# A nanobody against a 2-hydroxyacid dehydrogenase domain protein

The target was the D-isomer specific 2-hydroxyacid dehydrogenase catalytic domain-containing protein from Actinomycetota.

Target sequence: MSVVAYAPDLIDRSKLSAAAPELRFVNRPGDLAAAAVGAELVVVDLARPGVLEVLAEVTAVARVIGFGSHVDRATLEQADAAGCEAMPRSQFFRSLGELLSP

Starting nanobody, numbered sequentially along the chain: EVQVVESGGGLVQPGGSLRLSCAASGFTSDIRELSMAWYRQAPGNQHERVAIILGESKTLYPDSVKGRFTISRDNAKNTGYLQMNSLKSEDTAVYYCARRVMSRRKPPPYDYWGQGTQVTVSS

This is the structural model for those sequences.
Amino acid sequence: MSVVAYAPDLIDRSKLSAAAPELRFVNRPGDLAAAAVGAELVVVDLARPGVLEVLAEVTAVARVIGFGSHVDRATLEQADAAGCEAMPRSQFFRSLGELLSP
Amino acid sequence: EVQVVESGGGLVQPGGSLRLSCAASGFTSDIRELSMAWYRQAPGNQHERVAIILGESKTLYPDSVKGRFTISRDNAKNTGYLQMNSLKSEDTAVYYCARRVMSRRKPPPYDYWGQGTQVTVSS
Repeated sequence: MSVVAYAPDLIDRSKLSAAAPELRFVNRPGDLAAAAVGAELVVVDLARPGVLEVLAEVTAVARVIGFGSHVDRATLEQADAAGCEAMPRSQFFRSLGELLSP
Repeated sequence: EVQVVESGGGLVQPGGSLRLSCAASGFTSDIRELSMAWYRQAPGNQHERVAIILGESKTLYPDSVKGRFTISRDNAKNTGYLQMNSLKSEDTAVYYCARRVMSRRKPPPYDYWGQGTQVTVSS
């Protein structure tokens, strides 16, 4: 499965790389839509500045899963409204192998 | 009931051209179309996206078809097209149209797929 991710946290990146060794990282939210052209799945850290602003464009290209704080209901709801499958961090990382598996 | 139907496939010699059509019907007023894409699959291979049109007019192509394939749409007919020029034997595949939509009531987006149309490039 071709996966593209925007997740700047080093521990998060380590977990993502372990689950999907061929996963590609982008360094800026603005690069996500172009990178998504060849991707089956895009993964985003919803807590990062600029991510919510690009979601509608990215979801038009590919399936998008986003993780964020379970107490930040507004961010999760806004991501969902833009077409992102938004979920709490704990749920995302608990399900990581299943979500990134083909 | 939403339906997506591809047409225009067939047998063509290398270097030839074909135009595929993707007609859609049954979209309700609560559905917004986000993109239309063409995929192809040859036996034994994974699906490959060969063209996508986003929103009003942004188009993207992989290098394998860039410059040879052109995606377009006619919004009045709710129909999209794939113009395929300079066809090669490796373009032989079943071509599928996917209409990616979002309901105002039920995110996330989902795809409606056609049944596919066969394109065969053979001398």

All structures and changes in binding described here were computed, not measured.

## CDR3 and CDR2 at the target surface

Round 1 made the mutation R100I in the binder's CDR3. R100 had hydrogen-bonded to the backbone of target T59 and A62 and rested against A60. The predicted effect on binding was unfavorable. No reliable bound arrangement emerged, probably because an isoleucine side chain cannot donate hydrogen bonds to backbone carbonyls. The starting sequence remained the working design, the best so far and the basis for the next comparison.

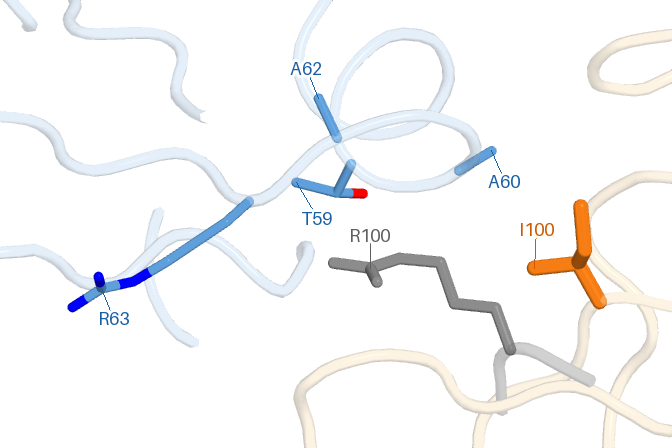
R100I, with the old side chain in gray, the new one in orange, and target T59, A60, A62 and R63 in blue. These views use one predicted model apiece and draw its polar contacts as dashes; the text follows the consensus of the predictions, so the two can differ.

Round 2 tested L54D in CDR2, where leucine had lain against target A60 and V61. Introducing it lowered the predicted affinity. The variant could not be placed with confidence. A short, charged aspartate was presumably a poor cover for these nonpolar helix residues.

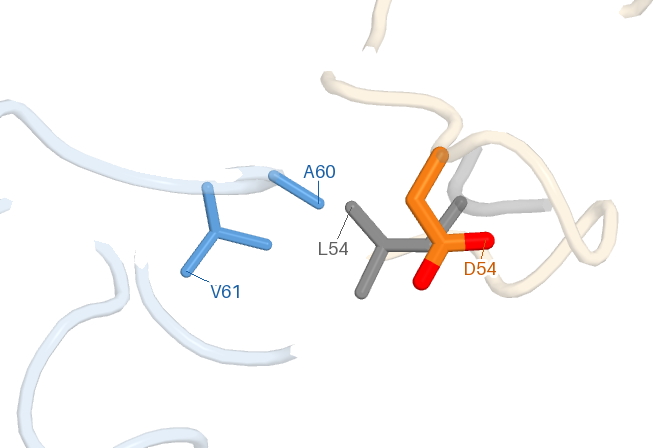
L54D beside target A60 and V61.

Round 3 turned to L60M, at a CDR2 leucine that touched target V37. It left modelled binding about the same and was not kept. Methionine also touched V37, suggesting that either hydrophobic side chain could serve.

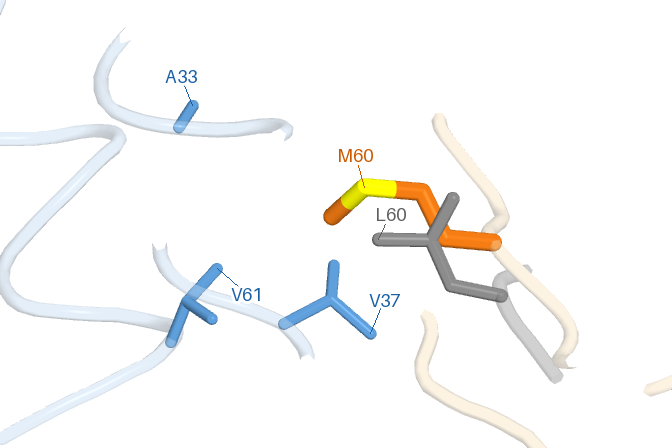
L60M with target A33, V37 and V61.

Round 4 made P109G in CDR3, replacing a proline that sat against target G83. The prediction: a worse binder. Its position on the target became uncertain. Glycine lacks both the ring's contact surface and its rigidity, and either loss could have mattered.

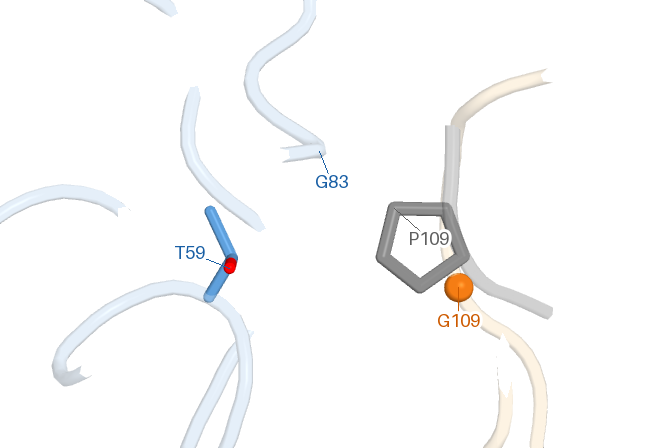
P109G near target T59 and G83.

Round 5 tried L54E, at the leucine covering target A60 and V61. The computed effect on binding was unfavorable. There was no dependable model of the complex. Glutamate reaches farther than aspartate, but it likely posed the same problem of charge against a nonpolar patch.

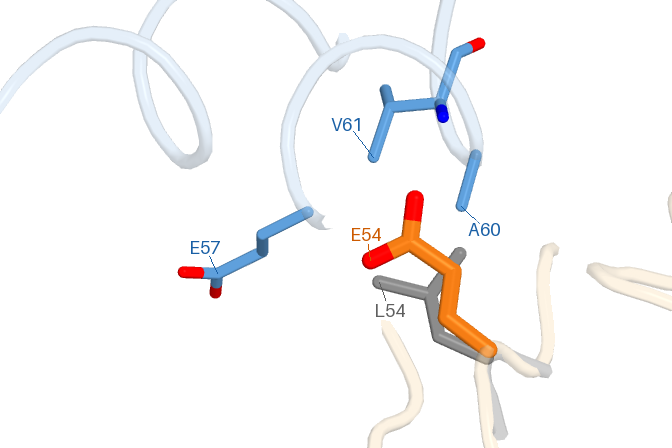
L54E laid onto the earlier design's pose, with target E57, A60 and V61.

Round 6 made R100H, replacing the arginine that bonded to the backbone of target T59 and A62. Introducing histidine reduced the expected affinity. Its contacts could not be assigned reliably. Histidine can donate hydrogen bonds, but it is shorter and mostly neutral, so it probably could not stand in for arginine.

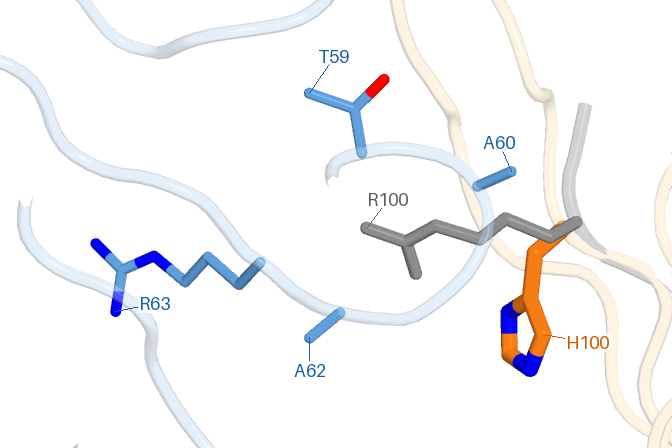
R100H laid onto the earlier design's pose, with target T59, A60, A62 and R63.

## CDR1 and the target helix around A60

Round 7 concerned S35R, at a CDR1 serine hydrogen-bonded to the backbone of target A60. It hurt predicted binding. No convincing complex was obtained, plausibly because arginine was too bulky for a site where serine sat close to the target's main chain.

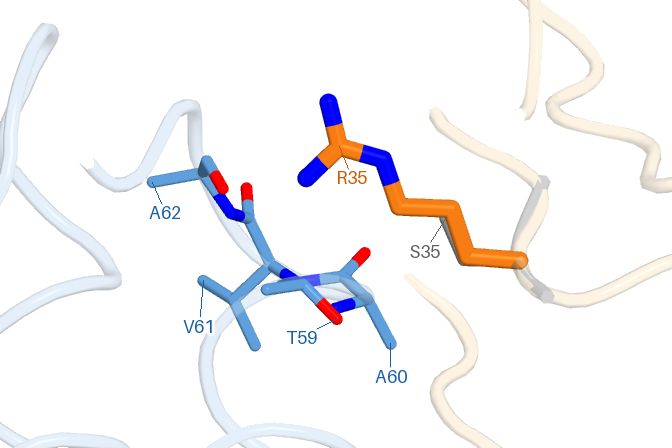
S35R superimposed on the earlier design's pose, with target T59, A60, V61 and A62.

Round 8 made L34K next door, where leucine had touched target A60. The prediction: a better binder, which became the working design. Lysine kept the A60 contact, leaned on target T59, and hydrogen-bonded to T59 and the backbone of A56. Its hydrocarbon stem apparently preserved the packing while its amine reached polar partners.

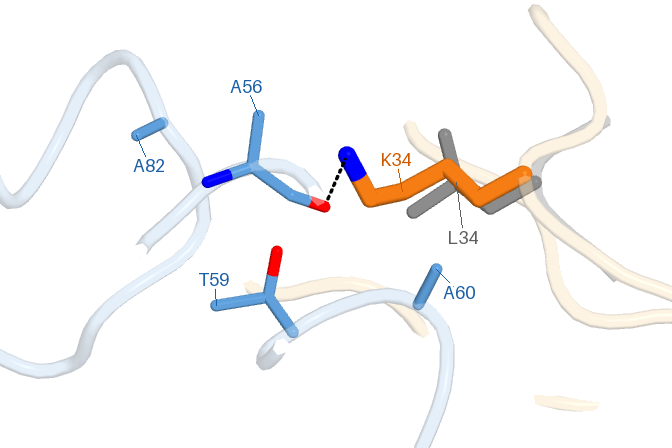
L34K with target A56, T59, A60 and A82.

Round 9 tested D30G, at a CDR1 aspartate with no lasting target contact. The predicted effect on binding was essentially null, and D30 stayed. Glycine did not engage the target either, consistent with a position outside the interface.

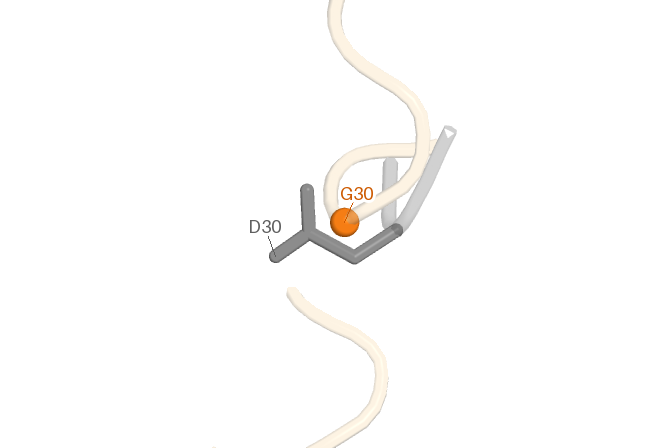
D30G, with no target residue close enough to be drawn.

## The binder residues around target A60 and V61

Round 10 made I52R in CDR2, where isoleucine had packed against target V61. Introducing arginine sharply lowered the predicted affinity. The nanobody had no well-defined placement, likely because a long, charged side chain disrupted a close hydrophobic fit.

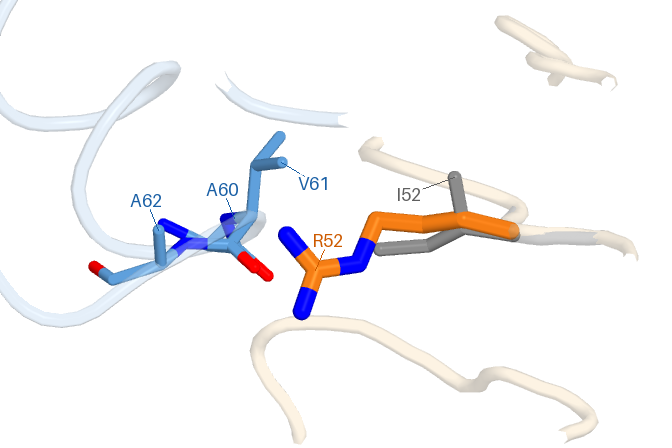
I52R laid onto the earlier design's pose, with target A60, V61 and A62.

Round 11 took up R100E, again at the arginine that reached the backbone of target T59 and A62. It hurt modelled binding badly. No trustworthy arrangement was found. A carboxylate cannot donate hydrogen bonds to carbonyl oxygens, and together with the isoleucine and histidine results this suggested a need for a long, positively charged donor.

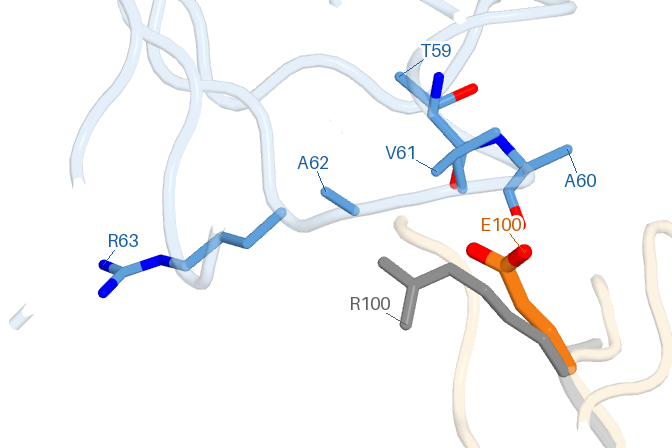
R100E laid onto the earlier design's pose, with target T59, A60, V61, A62 and R63.

Round 12 tried L54R, at the leucine over target A60 and V61. The prediction: a far worse binder. The model left its contacts unresolved. Both signs of charge had now fared poorly here, which pointed to lost hydrophobic packing as the common cause.

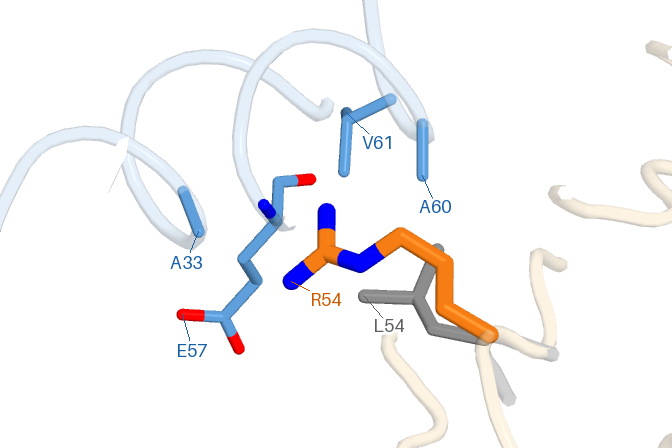
L54R superimposed on the earlier design's pose, with target A33, E57, A60 and V61.

Round 13 made K34Q, replacing the lysine that bonded to target A56 and T59 and lay against T59 and A60. The computed effect on binding was strongly unfavorable. The bound geometry was uncertain. Hydrogen-bonding ability alone seemed insufficient, perhaps because glutamine put a polar amide where leucine and lysine had offered hydrocarbon.

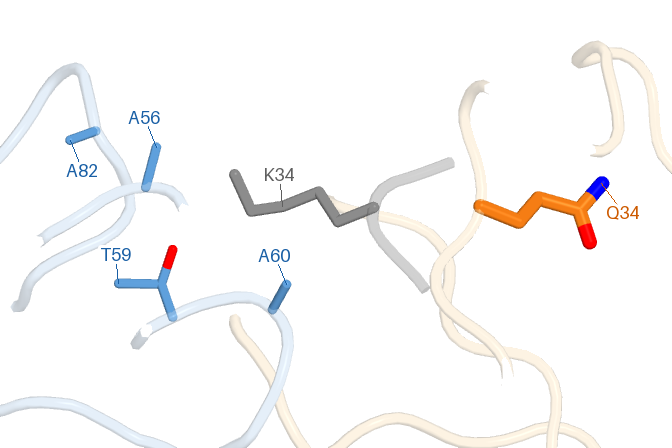
K34Q with target A56, T59, A60 and A82.

## CDR3 and the target loop at G83

Round 14 tested P109E, at the proline resting on target G83. Introducing glutamate greatly reduced the expected affinity. As with glycine, the complex could not be modelled confidently, suggesting that proline's compact ring or its restraint on the loop was important.

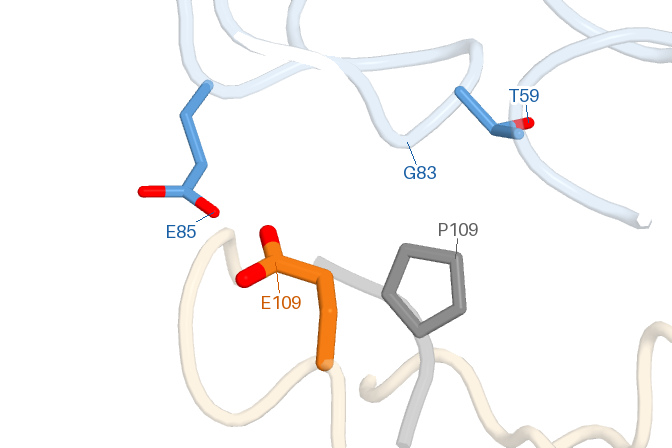
P109E near target T59, G83 and E85.

Round 15 moved to P107G, at a CDR3 proline that only grazed target D80. It helped predicted binding greatly and joined K34 in the working design. Glycine merely brushed target G83, so direct contacts did not explain the gain. One possibility was that a freer backbone let the neighboring residues settle better.

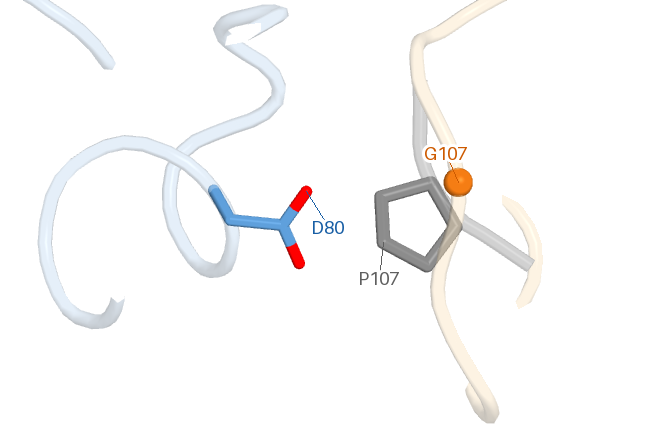
P107G beside target D80.

Round 16 made S103Y, at a CDR3 serine with no persistent hold on the target. The prediction: a worse binder, so serine stayed. Tyrosine found no stable partner on the target either. The contacts left the loss unexplained, although the large ring might have altered the loop's shape.

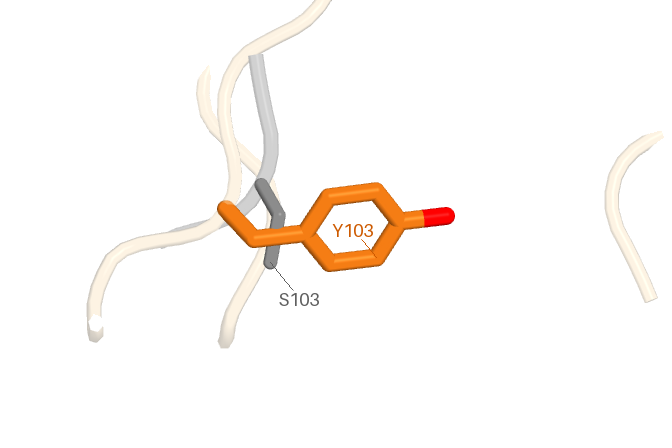
S103Y, with no target residue near enough to be shown.

## CDR1 beside target T59 and A60

Round 17 tested K34I. In the working design, lysine hydrogen-bonded to the backbone of target A56 and lay against T59 and A60. The predicted effect on binding was strongly favorable, and the mutation was kept. Isoleucine touched only A60, while the binder's framework residue R49 gained a hydrogen bond to the backbone of target A39.

The lysine's polar contacts therefore appeared dispensable. Nonpolar character alone could not explain the result either, since leucine had ranked below lysine, albeit before P107G was present. Isoleucine branches closer to the backbone, and that shape may have seated the nanobody better against the helix.

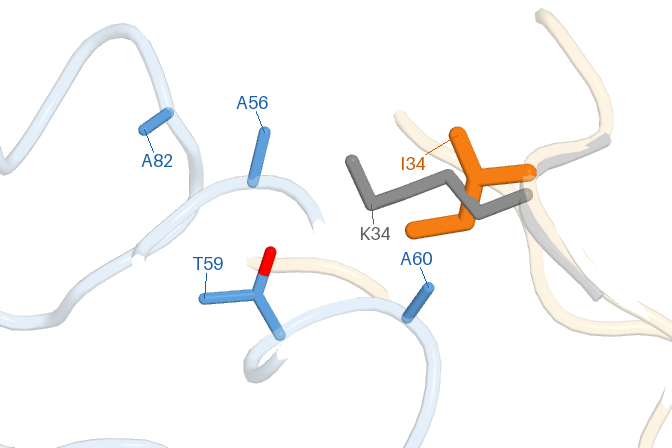
K34I with target A56, T59, A60 and A82.

## The whole interface

The best design of the series carried L34I and P107G relative to the start. It was predicted to bind far better than the starting nanobody, and its interface was modelled with confidence.

Final sequence: EVQVVESGGGLVQPGGSLRLSCAASGFTSDIREISMAWYRQAPGNQHERVAIILGESKTLYPDSVKGRFTISRDNAKNTGYLQMNSLKSEDTAVYYCARRVMSRRKGPPYDYWGQGTQVTVSS

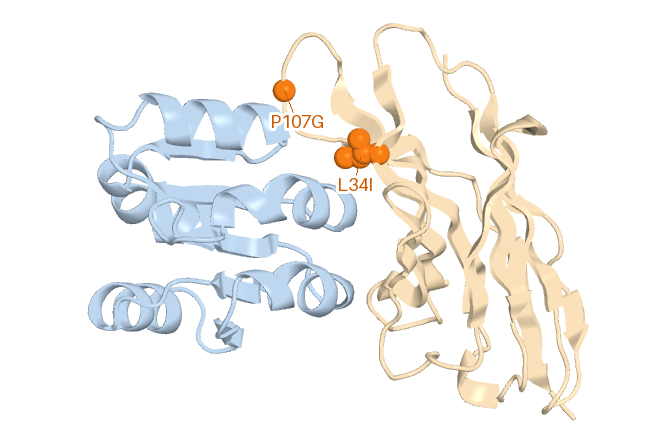
The whole final complex, with the target in pale blue, the binder in pale orange and the side chains that differ from the start as orange spheres.

The predictions favored a binder that covered target A60 and V61 with aliphatic side chains, supplied by I34, I52 and L54. Binder L60 extended this surface to target A33, A34 and V37, with P62 also against V37. Methionine had served about equally well at binder position 60.

They also favored hydrogen bonds to the target's backbone, from a small serine at binder position 35 to A60 and from a long arginine at 100 to T59. Binder R49 bonded to the backbone of target A36, V37, A39 and V61, and binder K58 formed a salt bridge with target E57. Neither R49 nor K58 was mutated, so their importance was inferred from the structure alone.

In CDR3, M102 met target A82 and G83, and P108 met target E85, both likewise untested. The favored loop kept proline at 109, against target T59 and G83, but had glycine at 107, so each proline had to be judged in its own setting.

The changes to avoid, by these predictions, were charge at binder position 54, arginine at 35 or 52, glutamine at 34, tyrosine at 103, and the loss of R100 or P109.